The target, a C2 domain-containing protein from a flowering plant: MGKGILEVKLVDAKGLLNTEAIVSGLVSGKMDPYVVIQYRNQEKTSSVARGQGTNPTWNETFKFLVQYSGDNSQHKLILRIMDQDTFTADDFVGQATINVADVILLGMENGKGELHTCKHRVVLADQTYCGEIRVGVTFTPKVDEDTSEELGGWRDSFHY

The starting binder, a nanobody: QVQLQESGGGLVQAGSSLRLACAATGSVSNIYAMGWYRQAPGKQRGMVAIILSSGIINYADSVKGRFTISRDNAKNTVYLQMNSLKPEDTATYYCHAVIFYEEDGVPFPGDYWGQGTQVTVSS

Folding the sequences together gives this model.
Amino acid sequence: MGKGILEVKLVDAKGLLNTEAIVSGLVSGKMDPYVVIQYRNQEKTSSVARGQGTNPTWNETFKFLVQYSGDNSQHKLILRIMDQDTFTADDFVGQATINVADVILLGMENGKGELHTCKHRVVLADQTYCGEIRVGVTFTPKVDEDTSEELGGWRDSFHY
Amino acid sequence: QVQLQESGGGLVQAGSSLRLACAATGSVSNIYAMGWYRQAPGKQRGMVAIILSSGIINYADSVKGRFTISRDNAKNTVYLQMNSLKPEDTATYYCHAVIFYEEDGVPFPGDYWGQGTQVTVSS
């Protein structure tokens, strides 16, 4: 059973479309996007790209704890893009899914795995593609000997 | 480029009907939504009716039961049947479309407006 840190760099997105706003006849150019990043039972939320509309930038990094057990279906990043609304519930904009099983396995074998920053397609609620999101992924395995000697060090580096 | 061409406006008496049409021409590949907005002098542009490629339709409350939006996918054209017209319906009617374009095989949303057609309803 392998352990380590999955580091996710959320860079930006391009060509986002708030389909709920279109149905309601609202002007969608005032979108305030943010991203909810999910890895298994862990969830982290980006800042809101206020007033940035359909082409937001975040440049934020998130860390997830990994316990790899060999089930590749469990190792996906789900990035849900939301539009913050002051007066109503936030709208779902789109989703990207990134398989990270290979980057984790590579990191377990070689001491570091990396999926360099690249574009991932965004899927709308109706399953059509629209726009893209740029994300980089790095995996660093936890060395077993460090576990017994560095009981406090890992906790200071991680945010829940 | 994509152009939206409206037609069918005019001057009519209250209680009459009109039918607007809007054709999307040019580099039209994948229409996600088409619809109608209207703007009277001194007022903000407001939604009248929208139809999505999925077939989902939405109307402004002020026109429900009187206006009907429809489309002809073969002609990339949306229609607005306006029945039981009232003086309050007097406005410039604008066609709006969300049409996807591709950049390196990735679809992106394009937002397009027509030049508008005048509808005047006299009492």

The site comprised a target helix including Thr19, Glu20, Ile22 and Val23, flanking loops carrying Leu17 and Val27, and a strand surface around Lys14 and Thr128 to Glu132. The nanobody's CDR1 and CDR2 met the helix, while CDR3 covered target Leu17 and ran alongside the strand. Residues are numbered sequentially along each chain, not by an antibody scheme. All structures and effects on binding were computed, not measured.

## Design 1: F100I+G105A

Binder Phe100 rested on target Leu17 and Cys130, and Gly105 grazed target Arg121. The F100I+G105A form was predicted to perform worse than the starting design, which was kept. Ile100 only skimmed the same partners, while Ala105 made a backbone hydrogen bond to target Arg121. A β-branched side chain may have fitted poorly at 100, though neither substitution was tested alone.

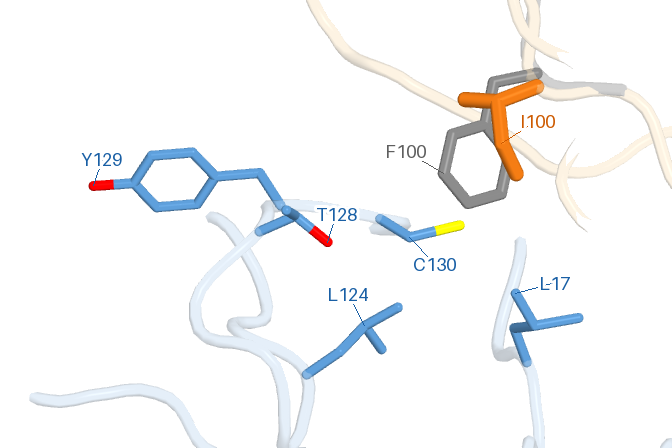
F100I beside target Leu17 and Cys130, with the old side chain gray, the new one orange and target residues blue. Only one of the repeated predictions is pictured each time, with dashes for its possible hydrogen bonds; the text counts only contacts that most of the models share.

## Design 2: I56R+D111E

Ile56 in CDR2 lightly touched target Val23, and Asp111 in CDR3 had no stable partner. Grafting I56R+D111E onto the starting design improved its predicted grip, and both substitutions were carried forward. Arg56 formed a salt bridge with target Glu20 and lay against Val23, whereas Glu111 merely brushed target Val27. Binder Tyr32 also gained a hydrogen bond to target Asp126. Arginine plausibly suited the helix by offering both a positive tip and an aliphatic stem.

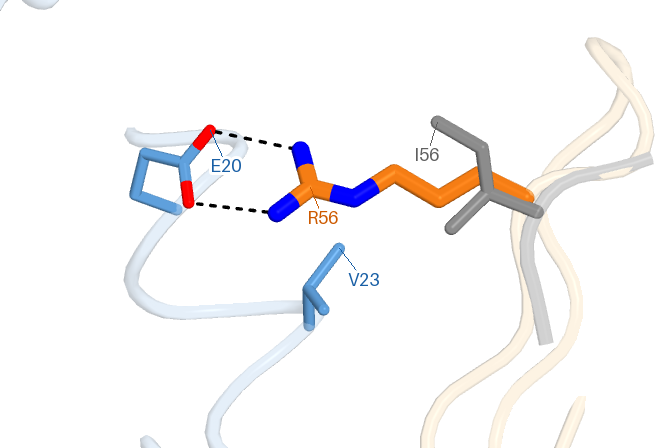
I56R with target Glu20 and Val23.

## Design 3: H96V+F100N

Binder His96 made no lasting contact, while Phe100 lay against target Leu17, Thr128 and Cys130. For H96V+F100N, the model expected binding to fall sharply. Val96 remained unengaged, and Asn100 traded the ring's packing for a hydrogen bond to the backbone of target Tyr129. Binder Tyr32 also lost hold of target Asp126. A small amide was probably a poor cover for this largely nonpolar patch.

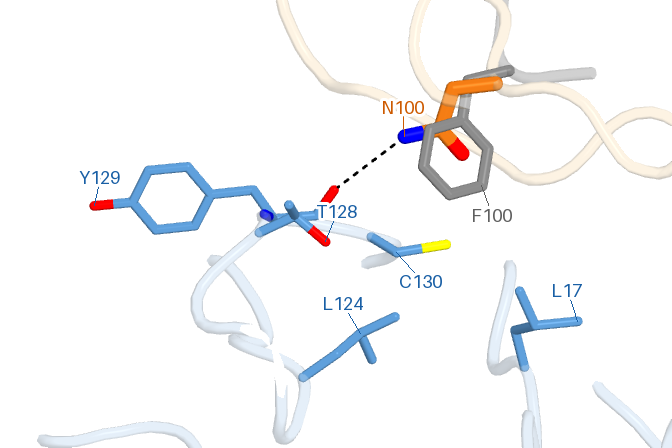
F100N with target Leu17, Tyr129 and Cys130.

## Design 4: Y32S+I50L+L52I

Tyr32 in CDR1 contacted target Leu17, Thr19, Leu124 and Asp126. In CDR2, Ile50 skirted the helix and Leu52 leaned on target Val23. The Y32S+I50L+L52I form was predicted to perform far worse than the best design so far. The model could not place it reliably, so its contacts were unknown. Losing the broad tyrosine ring was a likely cause, but the CDR2 substitutions could have contributed.

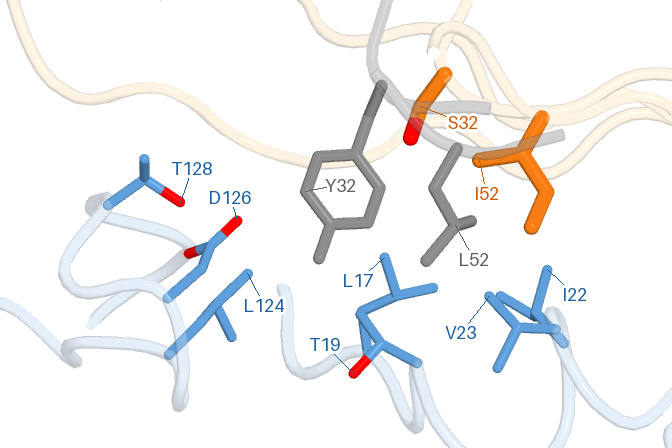
Y32S and L52I with target Leu17, Thr19, Val23 and Asp126.

## Design 5: F100L+G105T

Binder Phe100 covered target Leu17, Thr128 and Cys130, and the Gly105 backbone hydrogen-bonded to target Arg121. Adding F100L+G105T improved the modelled grip, making this the best design so far. Leu100 touched its patch only lightly and Thr105 had no regular partner, so their own contacts did not explain the gain. Neighbors may have settled more closely: binder Tyr32 added a hydrogen bond to target Thr19 and contact with Thr128, and binder Val106 reached target Gly131.

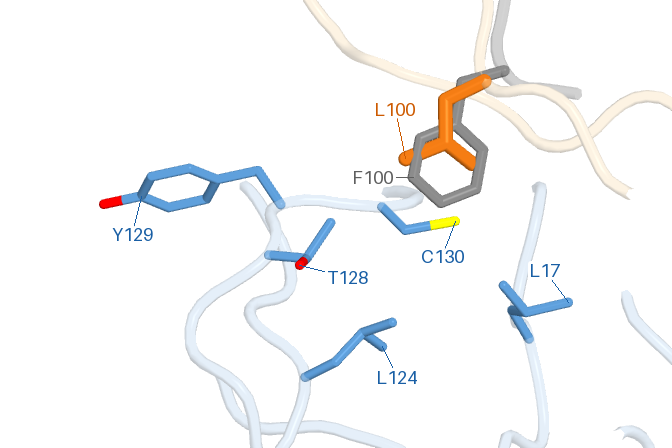
F100L with target Leu17, Thr128 and Cys130.

## Design 6: R56Y+E103V

Binder Arg56 and Glu103 formed salt bridges with target Glu20 and Lys14, respectively. For R56Y+E103V, binding was expected to fall. Tyr56 still lay against target Val23, but Val103 found no partner and both bridges disappeared. Lost charge pairing was the likely reason, although each bridge's share could not be separated here.

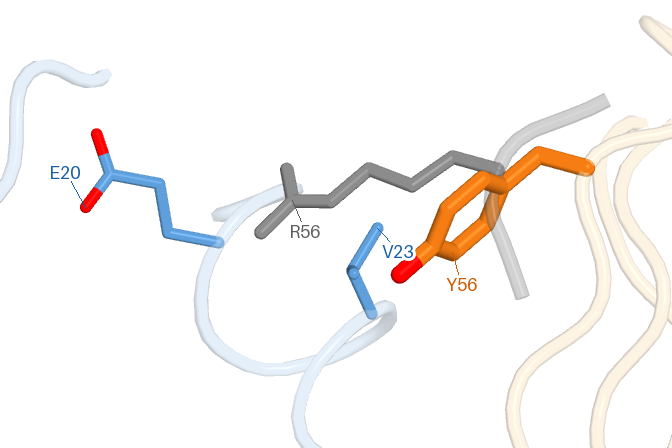
R56Y with target Glu20 and Val23.

## Design 7: Y32L+P107F+P109F

Binder Tyr32 hydrogen-bonded to target Thr19 and Asp126. In CDR3, Pro107 sat on target Tyr129, and Pro109 nestled against target Gly15, Leu17 and Cys130. The Y32L+P107F+P109F form performed far worse in the prediction than the best design so far. Leu32 only grazed target Leu17. Phe107 preserved the proline's contacts, and Phe109 extended to target Leu16, Ser28 and Thr54. That wider reach apparently could not offset losing the tyrosine's bonds or the prolines' rigidity.

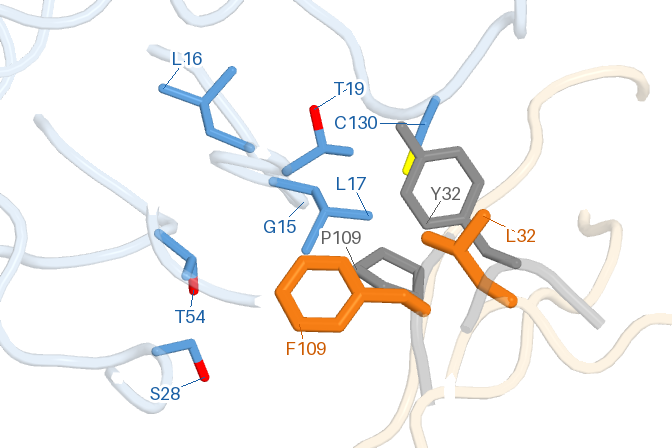
P109F and Y32L with target Gly15, Leu17, Thr19 and Cys130.

## Design 8: R56T+P107L

Binder Arg56 engaged target Glu20 and Val23, while Pro107 touched target Tyr129 and paired backbone to backbone with Gly131. Grafting R56T+P107L onto the best design so far greatly loosened its predicted grip. Leu107 kept those contacts, but Thr56 lost the helix, and binder Tyr32 lost its bond to target Thr19. Threonine was probably too short to replace arginine, and leucine may have left CDR3 more flexible.

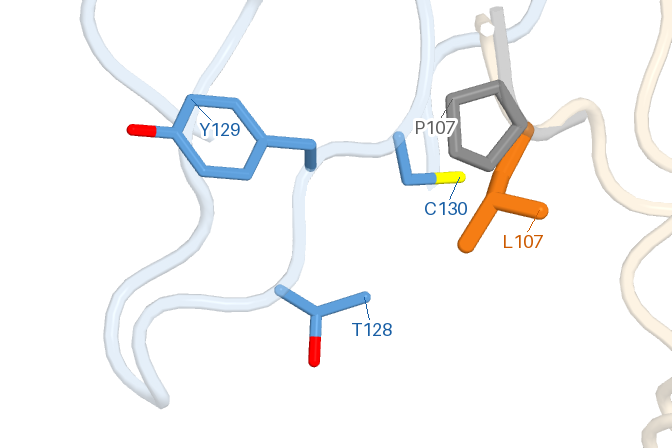
P107L with target Thr128, Tyr129 and Cys130.

## Design 9: Y32K+P109V

Binder Tyr32 spanned the surface between target Thr19 and Asp126, sharing target Leu17 with binder Pro109. For Y32K+P109V, the model expected a steep drop in binding. The nanobody shifted, leaving Lys32 against target Leu17 and Cys130, and Val109 against target Gly15 alone. Even the unchanged binder Pro107 lost its backbone bond to target Gly131, suggesting that one or both replaced residues had kept CDR3 aligned with the strand.

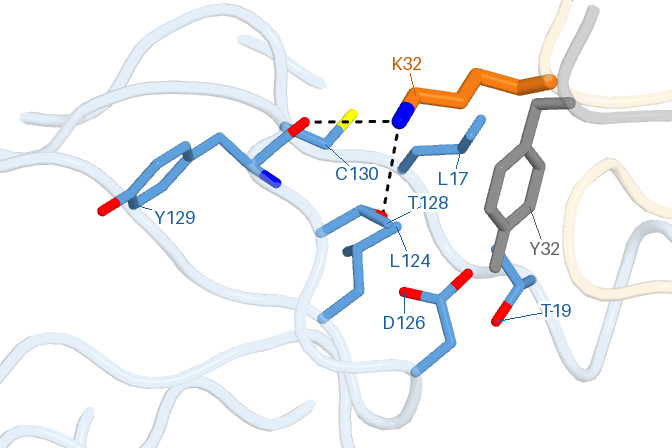
Y32K with target Leu17, Thr19, Asp126 and Cys130.

## Design 10: R56L+F108H

Binder Arg56 paired with target Glu20, and Phe108 in CDR3 lay across target Lys14, Gly15, Gly131 and Glu132. The R56L+F108H form was computed to perform worse than the best design so far. Leu56 retained contact with target Val23 but lacked the salt bridge. His108 hydrogen-bonded to target Glu132 but no longer covered the glycines. Their exposed backbone may have suited a larger, nonpolar ring, though the missing charge at 56 could also explain the decline.

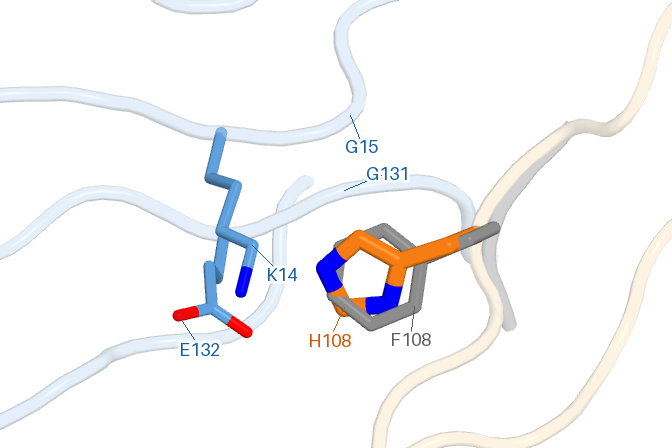
F108H with target Lys14, Gly15, Gly131 and Glu132.

## Design 11: R56K+P109L

Binder Arg56 held target Glu20, while Pro109 fitted against target Gly15, Leu17 and Cys130. Introducing R56K+P109L severely weakened the predicted grip. No dependable arrangement of the complex emerged. Because lysine preserved the positive charge, suspicion fell more on the loss of proline, but this pair could not establish that.

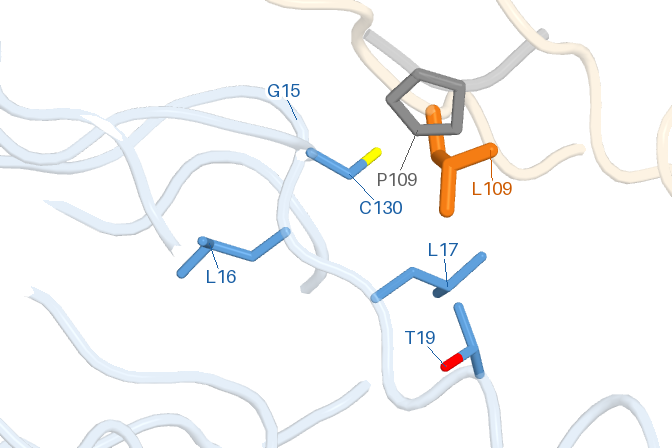
P109L with target Gly15, Leu17 and Cys130.

## Design 12: V106I+P109E

Binder Val106 contacted target Arg121 and Gly131, and Pro109 occupied the patch around target Leu17. For V106I+P109E, binding was expected to fall heavily. Again the model was unsure where the nanobody sat. Glutamate at 109 would have removed a backbone constraint and brought a charge onto a nonpolar surface, probably a harsher change than enlarging valine.

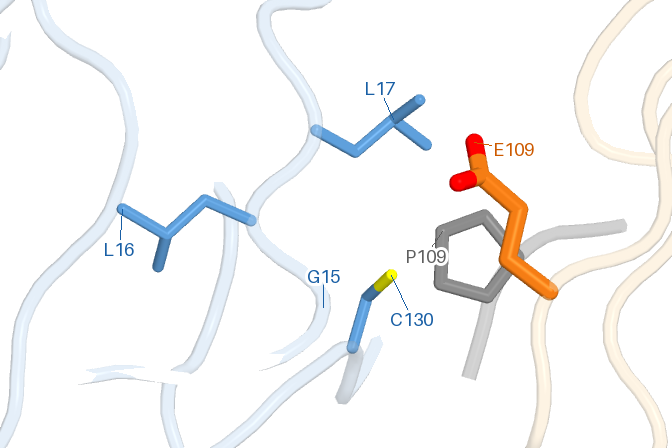
P109E, laid onto the earlier design's pose, with target Gly15, Leu17 and Cys130.

## Design 13: E103S+V106I

Binder Glu103 paired with target Lys14, and Val106 rested by target Arg121 and Gly131. The E103S+V106I form was predicted to perform on a par with the best design so far and was not adopted. Ser103 lost the salt bridge, while Ile106 additionally reached target Lys119 and Glu132. Either the bridge mattered little or the extra packing compensated. Tolerance of Ile106 here pointed to P109E as the main problem in design 12.

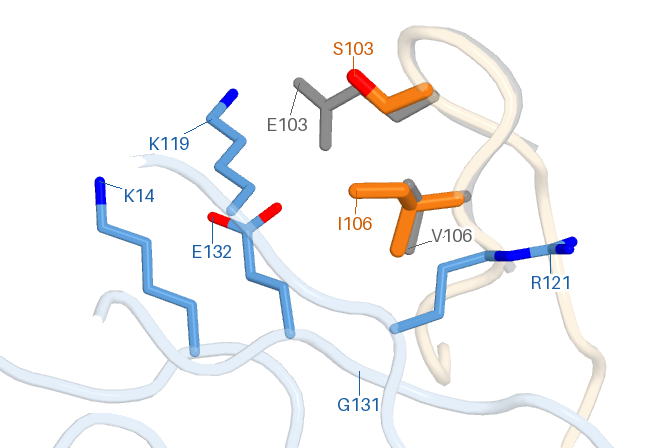
V106I and E103S with target Lys14, Lys119, Arg121 and Glu132.

## Design 14: N58W+P107H+E111T

Asn58 in CDR2 hydrogen-bonded to the backbone of target Val23, Pro107 lay on target Tyr129, and Glu111 by now hydrogen-bonded to target Ser28. Grafting N58W+P107H+E111T onto the best design so far greatly loosened its modelled grip. Trp58 touched target Val23 without the bond, and Thr111 disengaged. His107 kept the backbone pairing with target Gly131 but exchanged packing on Tyr129 for a bond to its backbone. Lost hydrogen bonds, tryptophan's bulk and a looser loop were all plausible causes.

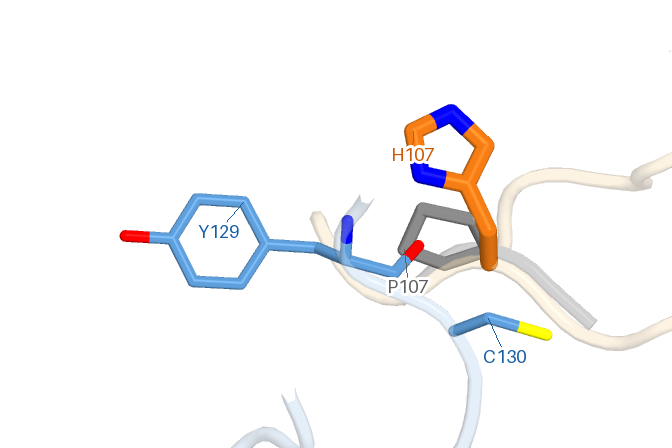
P107H with target Tyr129 and Cys130.

## Design 15: L52V+L100F+P109A

Binder Leu52 leaned on target Val23, Leu100 skimmed the surface around target Cys130, and Pro109 met target Gly15, Leu17 and Cys130. For L52V+L100F+P109A, the model expected much weaker binding. Val52 scarcely reached target Val23, Ala109 kept only target Leu17, and Phe100 pressed on target Leu17 and Cys130. Binder Tyr32 lost its hydrogen bonds to the target. Since earlier designs had accommodated Phe100, the smaller residues at 52 and 109 seemed the likelier source of so large a loss.

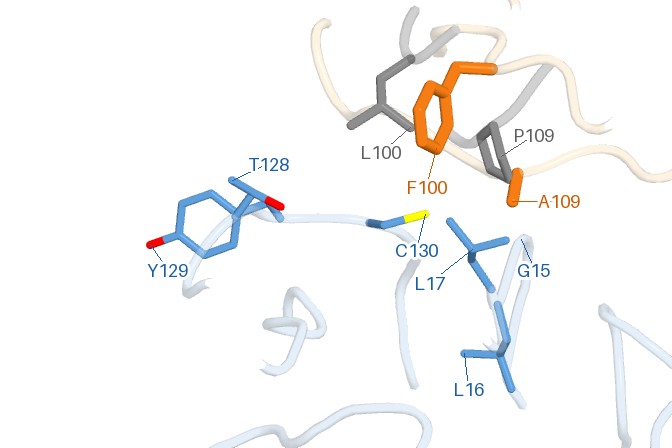
P109A and L100F with target Gly15, Leu17 and Cys130.

## Design 16: T105G+V106T+E111Q

Binder Thr105 had no persistent contact, Val106 touched target Arg121 and Gly131, and Glu111 bonded to target Ser28. The T105G+V106T+E111Q form was predicted to outperform the best design so far and replaced it. Gly105 brushed target Arg121, Thr106 stayed against it, and Gln111 lightly touched target Ile22 and Val27. The benefit may have been indirect, as binder His96 and Val98 now settled onto target Val27 and Ile22, respectively. No single substitution could be credited.

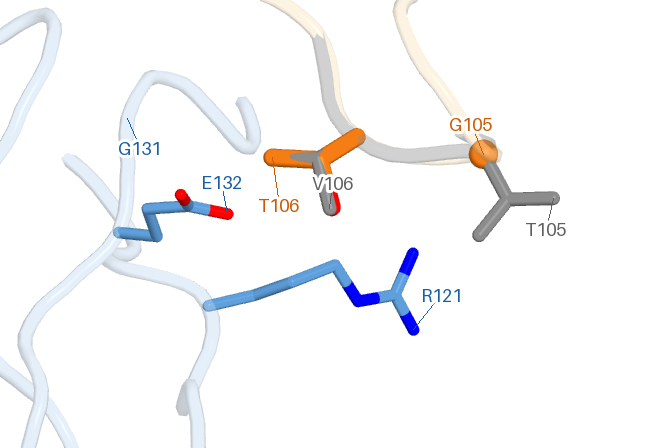
V106T and T105G with target Arg121, Gly131 and Glu132.

## Design 17: A33H+L100G+P107G

Ala33 in CDR1 just reached target Ile22, Leu100 grazed target Thr128 to Cys130, and Pro107 engaged target Tyr129 and Gly131. Adding A33H+L100G+P107G drastically loosened the predicted grip, and the substitutions were dropped. The complex was too uncertain to interpret. The glycines may have stripped CDR3 of shape and nonpolar surface, while histidine may have crowded the helix.

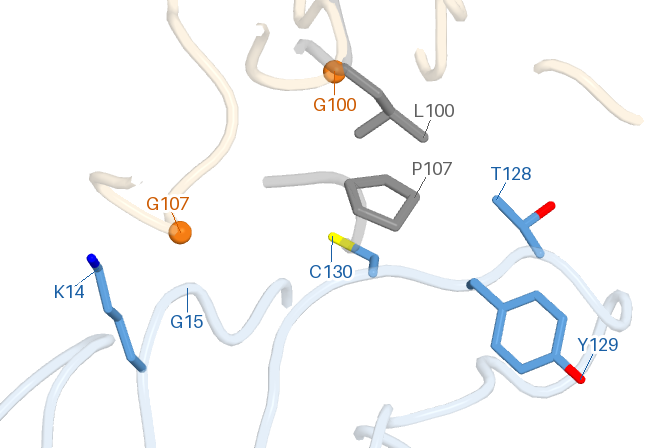
P107G and L100G, laid onto the earlier design's pose, with target Thr128, Tyr129 and Cys130.

## What the predictions favored

Design 16 was the best overall: QVQLQESGGGLVQAGSSLRLACAATGSVSNIYAMGWYRQAPGKQRGMVAIILSSGRINYADSVKGRFTISRDNAKNTVYLQMNSLKPEDTATYYCHAVILYEEDGTPFPGQYWGQGTQVTVSS

It differed from the start by I56R+F100L+V106T+D111Q, with position 105 back at glycine. Its predicted binding was far better than the start's, and its interface was modelled with confidence.

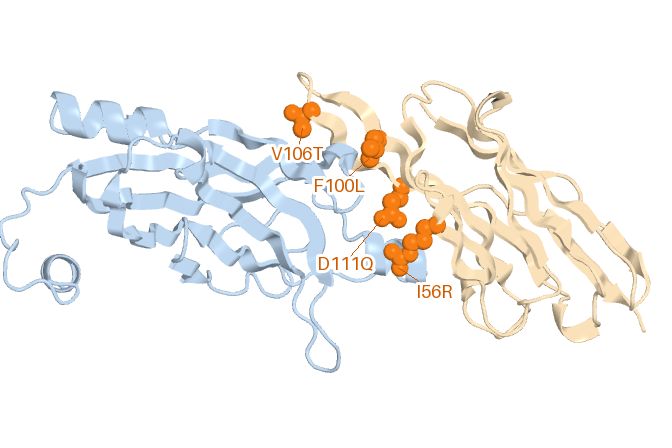
The final complex, with the target pale blue, the binder pale orange and side chains that differ from the start as orange spheres.

Around the helix, the predictions favored tyrosine at binder position 32, combining ring packing with hydrogen bonds to target Thr19 and Asp126, and arginine at 56, opposite target Glu20. Binder Ile50 and Leu52 gave target Val23 aliphatic neighbors, and binder Asn58 bonded to its backbone. Framework Tyr37, Met47 and Trp113 covered the target loop at Gly25 and Val27.

Along the strands, they favored binder Pro107, Phe108 and Pro109, an aromatic ring between rigid, compact residues, with a backbone bond to target Gly131. Leucine at binder position 100 featured in the best designs, while 103, 105, 106 and 111 accepted some variation.

Every design that replaced binder Tyr32, Arg56, Pro107 or Pro109 was predicted to bind worse, although always alongside other substitutions. The predictions therefore argued against disturbing those residues, against a small polar residue or glycine at 100, and against trading established nonpolar packing for a new hydrogen bond.